# Side-chain replacements in a minibinder against a Miro domain

The target is the Miro domain of mitochondrial Rho GTPase 1 from Schizosaccharomyces pombe.

Target sequence: RNVFLCFVVGSKSCGKTALLSSFINNNTNRLTPNTVVNSVEFQSTQRYLVLSEIGETDLDILAEPKSLEACDILCLLYDSSNPNSFSFIANLLNLYPDLQKIPCVFAATKADLDRQQQRYPVQPDEFTKQLGLPSPTHISTAAIWNTSKEFFIQLAESAQY

Starting binder sequence: MLEMVDVRFRVVDGIVVVEVDSIDVDTGEESTHRLDAPDEFGDRSNLTISQIAILAARAIREAEQ

Backbone model:
Amino acid sequence: RNVFLCFVVGSKSCGKTALLSSFINNNTNRLTPNTVVNSVEFQSTQRYLVLSEIGETDLDILAEPKSLEACDILCLLYDSSNPNSFSFIANLLNLYPDLQKIPCVFAATKADLDRQQQRYPVQPDEFTKQLGLPSPTHISTAAIWNTSKEFFIQLAESAQY
Amino acid sequence: MLEMVDVRFRVVDGIVVVEVDSIDVDTGEESTHRLDAPDEFGDRSNLTISQIAILAARAIREAEQ
Repeated sequence: RNVFLCFVVGSKSCGKTALLSSFINNNTNRLTPNTVVNSVEFQSTQRYLVLSEIGETDLDILAEPKSLEACDILCLLYDSSNPNSFSFIANLLNLYPDLQKIPCVFAATKADLDRQQQRYPVQPDEFTKQLGLPSPTHISTAAIWNTSKEFFIQLAESAQY
Repeated sequence: MLEMVDVRFRVVDGIVVVEVDSIDVDTGEESTHRLDAPDEFGDRSNLTISQIAILAARAIREAEQ
């Protein structure tokens, strides 16, 4: 497999668009306002990652069987400085349990700002642990260019399994 | 070995298409692969977010064949 499809999901203003923009060097890799494509180096080979931003107005895509079948990896974003942002993605996973069949990576954006306790019964680290997943990857606003390189490799690795 | 150097969406005769430009890193030969939105998508002039992503992924896979 040489290309992986990733849906990037998170509440408004959690950093989805900034993450997609950090994945590309220029506009030639931007297919649409919501979708970008670029290569990542994985195990000394080039792979391609298609990232599609799924906003609050597009959540019905997460219920479409053909869309879920095509999705290789979910990127679940929350804003570590916004106490309401984790409940958004946690509630989506509960509402659409078929999403839990897809490999996923949790990431906490804006990690360089004041971190907030999330308004959800279980904090993100425990939530991911209960799912048998790694703790959320922390992405700082100030290091987004460098973070995007390592994080996008993580996405491609996770999609392979 | 082919490496993708560009990917773009266009509309041709009311149909969304994806074009993938590649270069053979060993020879420097350039190539372009085109994939039209299939009939199964319904309105082929206006794709959903998931359909765009699916079409792009298919085009990239095909460009390496």

All structures and effects on binding described here are computed, not measured.

1. The first design changes the binder's D to Q at position 6 and S to I at position 50. Predicted binding is about the same, so the starting sequence remains the baseline. Q6, on the first strand, rests against target T28, which D6 only grazes. In the helix, I50 trades serine's hydrogen bond to target S67 for packing against target F7, I61 and S67. Gains and losses may roughly cancel.

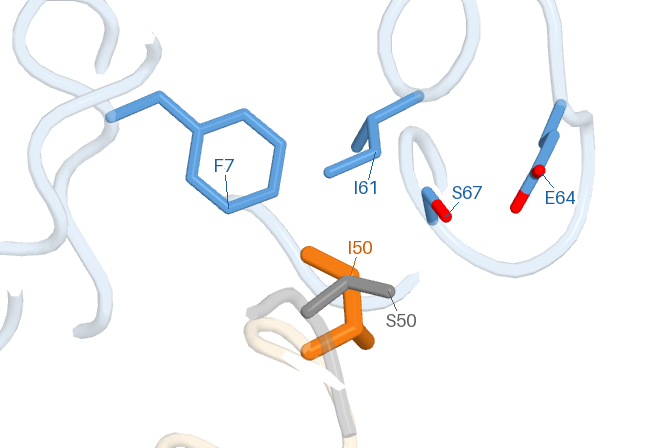
S to I at position 50 near target F7, I61, E64 and S67, with the old side chain gray, the new one orange and target residues blue. These views use one predicted model apiece and draw its polar contacts as dashes; the text follows the consensus of the predictions, so the two can differ.

2. With I to E at position 54 and R to F at position 61, the binder is predicted to bind far worse. In the baseline helix, I54 lies against target A70, while R61 forms a salt bridge with target D72 and a hydrogen bond to the backbone of target V3. The new complex cannot be modelled reliably, but phenylalanine can make neither polar interaction, and glutamate brings charge to a nonpolar contact.

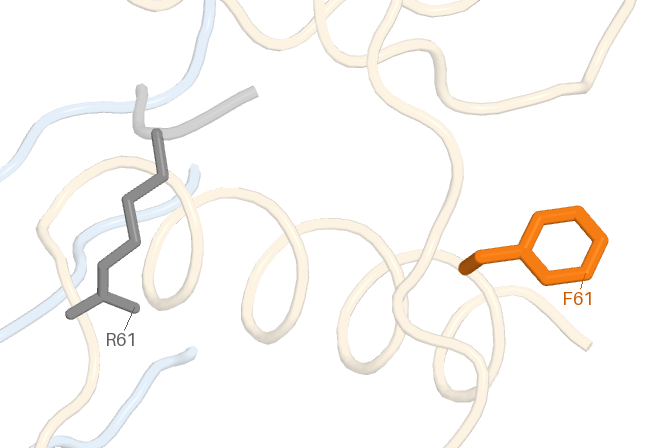
R to F at position 61, with the old binder superimposed on the new pose.

3. Replacements of A to L at position 57 and R to Y at position 61 give a much poorer predicted binder. Its placement is uncertain. The baseline's A57 lightly touches target V3 and V50, so leucine may crowd that spot, and tyrosine lacks the charge to pair with target D72.

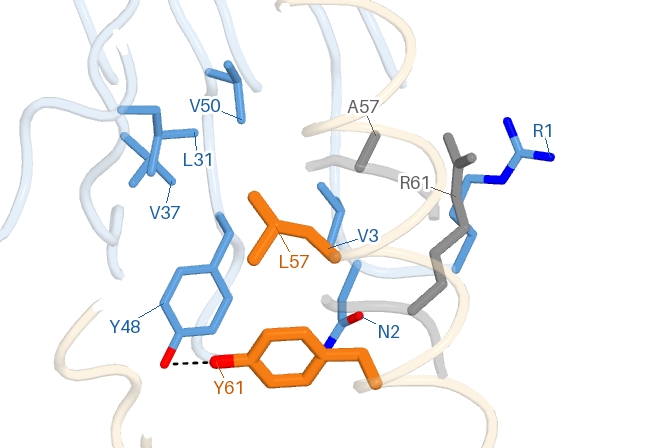
A to L at position 57 and R to Y at position 61, with target residues including V3, Y48 and V50.

4. This design carries A to Y at position 57 and R to L at position 61. Predicted binding is much weaker, and no dependable arrangement emerges. Loss of the salt bridge to target D72 could explain all three designs lacking R61, but each has a second replacement, here a large ring in place of a methyl group.

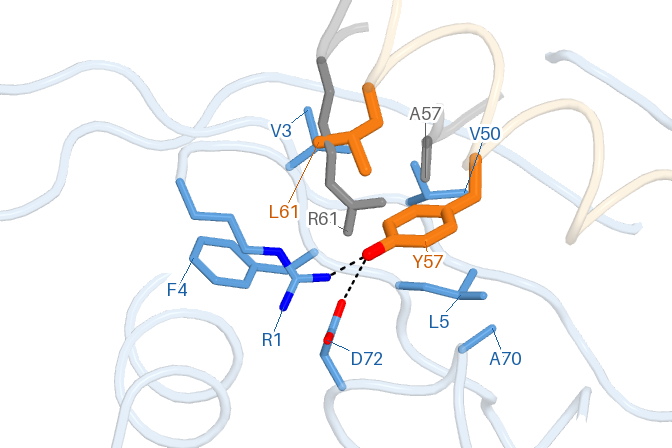
A to Y at position 57 and R to L at position 61, with target residues including V3, L5, V50 and D72.

5. Changing M to S at position 4 and V to R at position 7 is expected to make a much weaker binder. On the baseline's first strand, M4 lies against target Y48, and V7 against target L31 and V37. The model cannot place the variant with confidence. A short polar side chain and a long charged one plausibly suit these largely nonpolar partners poorly.

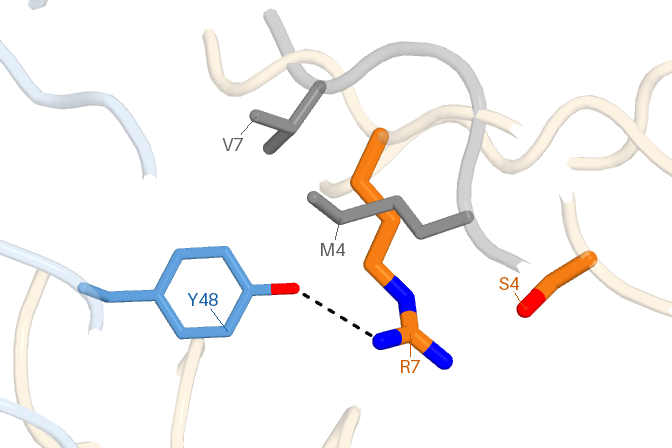
M to S at position 4 and V to R at position 7, overlaid in the new pose with target Y48.

6. A design with D to A at position 6 and V to A at position 7 is predicted to bind far better, and becomes the baseline. A6 only brushes target T28 and N29. A7 gives up valine's packing against target L31 and V37, and its backbone forms a hydrogen bond with that of target T28. Smaller side chains may let the strand settle against this target loop, although neither replacement is tested alone.

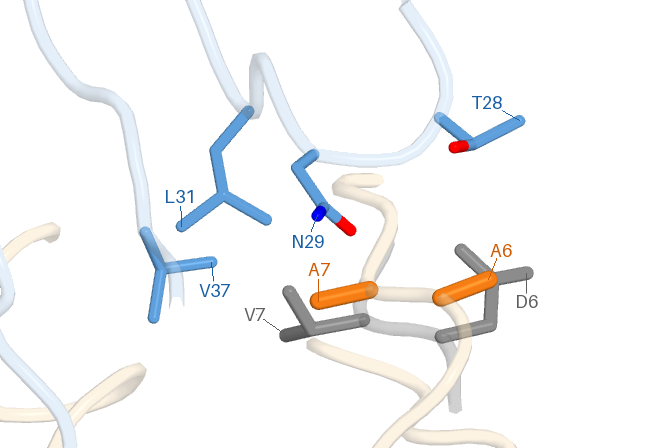
D to A at position 6 and V to A at position 7, with target T28, N29, L31 and V37.

7. Combining A to V at position 7 with A to R at position 57 makes predicted binding much weaker. No reliable complex is obtained. Restoring valine may disturb the backbone hydrogen bond to target T28. Since the starting binder docks with V7, however, a bulky, charged R57 facing target V3 and V50 probably contributes.

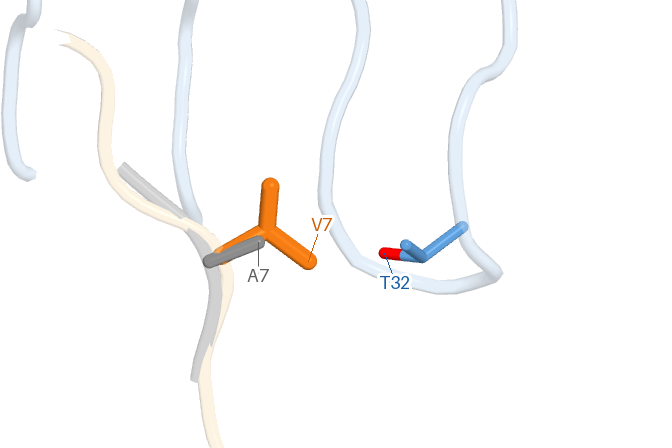
A to V at position 7, overlaid in the new pose with target T32.

8. With G to N at position 42 and I to P at position 49, the design is far less likely to bind, by the model. The baseline's G42 sits in a loop without persistent target contact, whereas I49 meets target N34, D58 and I61. The new geometry is unresolved. Proline could reduce that packing or distort the helix, and the loop may need glycine's flexibility.

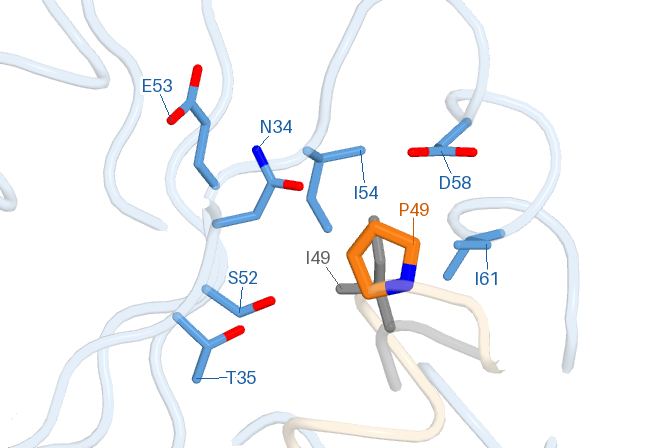
I to P at position 49, with target residues including N34, D58 and I61.

9. Replacements of V to Y at position 18 and I to Y at position 60 yield a much poorer predicted binder. In the baseline, V18 on the second strand just reaches target L31, and I60 in the helix sits against target V3, V37 and Y48. Two aromatic rings may be too bulky, although there is no trustworthy structure to show this.

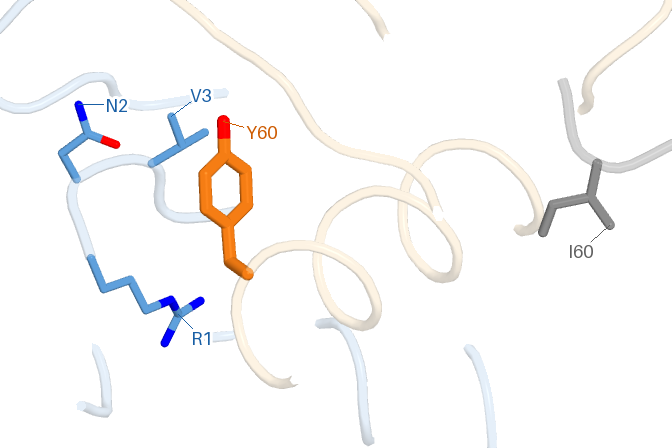
I to Y at position 60, overlaid in the new pose with target R1, N2 and V3.

10. The design with I to L at position 49 and I to A at position 54 is predicted to bind far worse. It finds no well-defined placement. Alanine may be too short to preserve the contact with target A70, while leucine, branched differently from isoleucine, may fit less well against target D58 and I61.

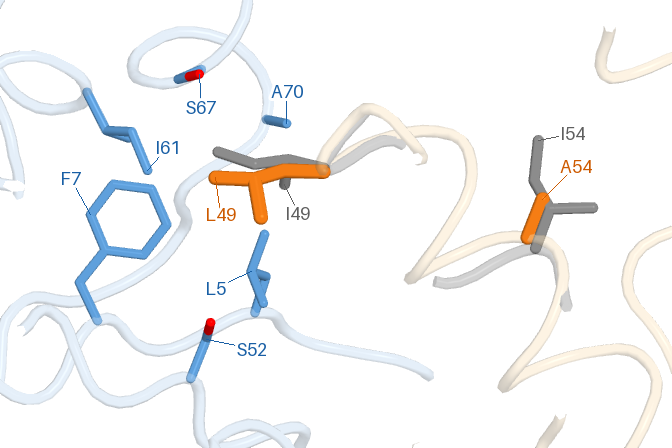
I to L at position 49 and I to A at position 54, overlaid in the new pose with target residues including I61 and A70.

11. After E to Y at position 3 and A to T at position 53, predicted binding is much weaker. The baseline's E3 makes only glancing contact with target Q46 and Y48, while A53 nestles against target L5. Branched threonine may fit poorly there and is less suited to a helix, but the complex is too uncertain to assign a cause.

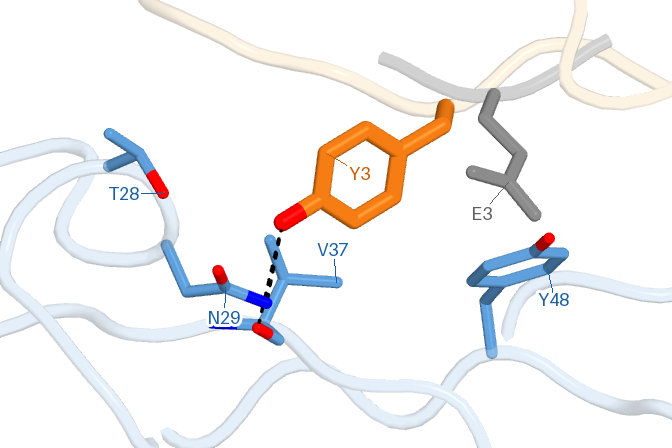
E to Y at position 3, overlaid in the new pose with target T28, N29, V37 and Y48.

12. Pairing I to M at position 49 with I to Y at position 60 gives a poorer predicted binder, leaving design 6 as the baseline. M49 keeps isoleucine's partners and adds target E53 and I54, and Y60 retains target V3, V37 and Y48. Elsewhere the first strand gains contacts, but binder M4 loses target V37, and binder E64 loses its hydrogen bond and packing with target Y48. The larger ring may displace these neighbours. Because Y60 can dock here, Y18 probably contributes to the outcome of design 9.

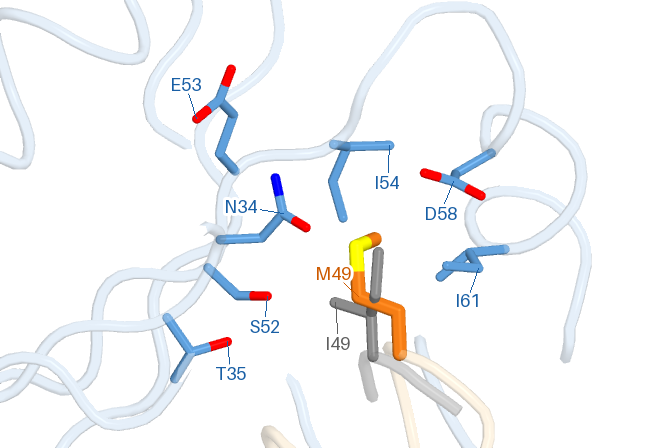
I to M at position 49, with target residues including N34, E53, I54, D58 and I61.

13. With F to R at position 9 and I to N at position 52, predicted binding is stronger, and both replacements enter the baseline. R9 on the first strand keeps phenylalanine's contact with target L31 but not T32. N52 touches target T32 as isoleucine does, and binder A7 loses its backbone hydrogen bond to target T28. These contacts do not explain the gain, though polar side chains may suit the edge of this loop.

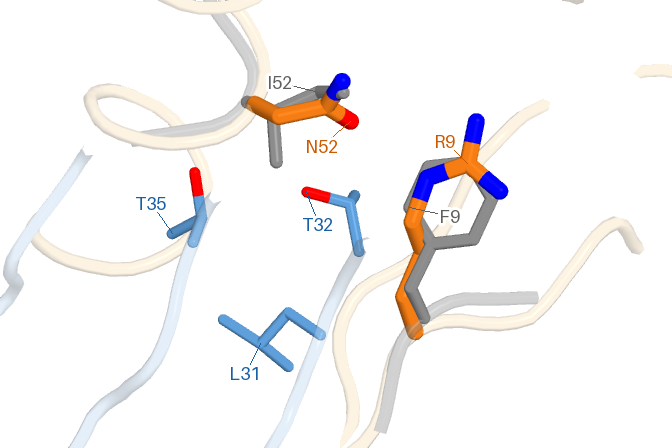
F to R at position 9 and I to N at position 52, with target L31, T32 and T35.

14. Changing I to V at position 60 and E to L at position 64 is expected to give a stronger binder, and both replacements are kept. V60 holds target V3 and Y48 but releases V37. L64 still lies against target Y48, without glutamate's hydrogen bonds to target N2 and Y48. Leucine may better complement the aromatic ring, and binder R61 no longer sits near the like-charged target R1, which may ease repulsion.

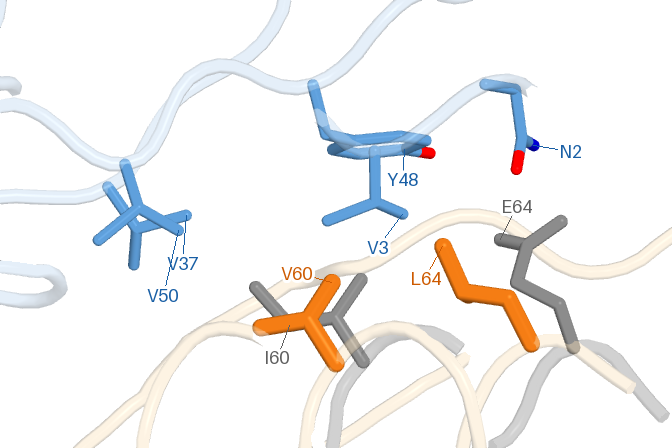
I to V at position 60 and E to L at position 64, with target N2, V3, V37, Y48 and V50.

Design 14 is the best overall and is predicted to bind far better than the start. It carries A6, A7, R9, N52, V60 and L64, and its confidently modelled interface again shows the backbone hydrogen bond between binder A7 and target T28.

Final binder sequence: MLEMVAARRRVVDGIVVVEVDSIDVDTGEESTHRLDAPDEFGDRSNLTISQNAILAARAVREALQ

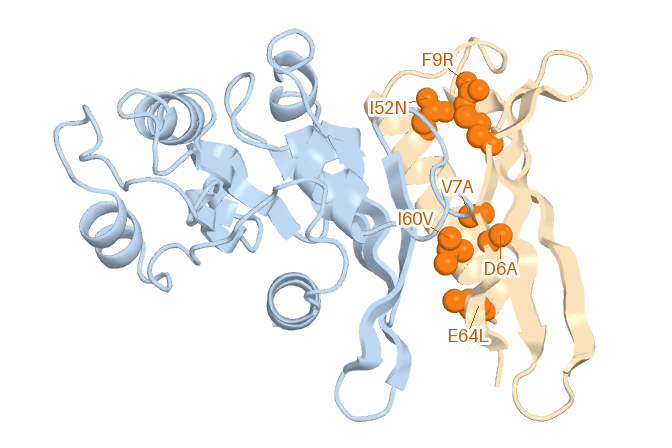
The whole final complex, with the target pale blue, the binder pale orange and side chains that differ from the start as orange spheres.

The predictions favor a helix that presents compact nonpolar side chains: binder I49 against target I61, A53 against L5, I54 against A70, and V60 and L64 around Y48. They also favor keeping the positive binder R61 opposite target D72. Along the first strand, the preferred binder places M4 on target Y48 and small residues at positions 6 and 7 beside target T28, while polar R9 and N52 suit target L31 and T32.

Because replacements come in pairs, individual preferences remain inferences. The predictions disfavor designs that remove R61, enlarge positions 18, 53, 57 or 60, replace I49 or I54, or put polar residues at both positions 4 and 7.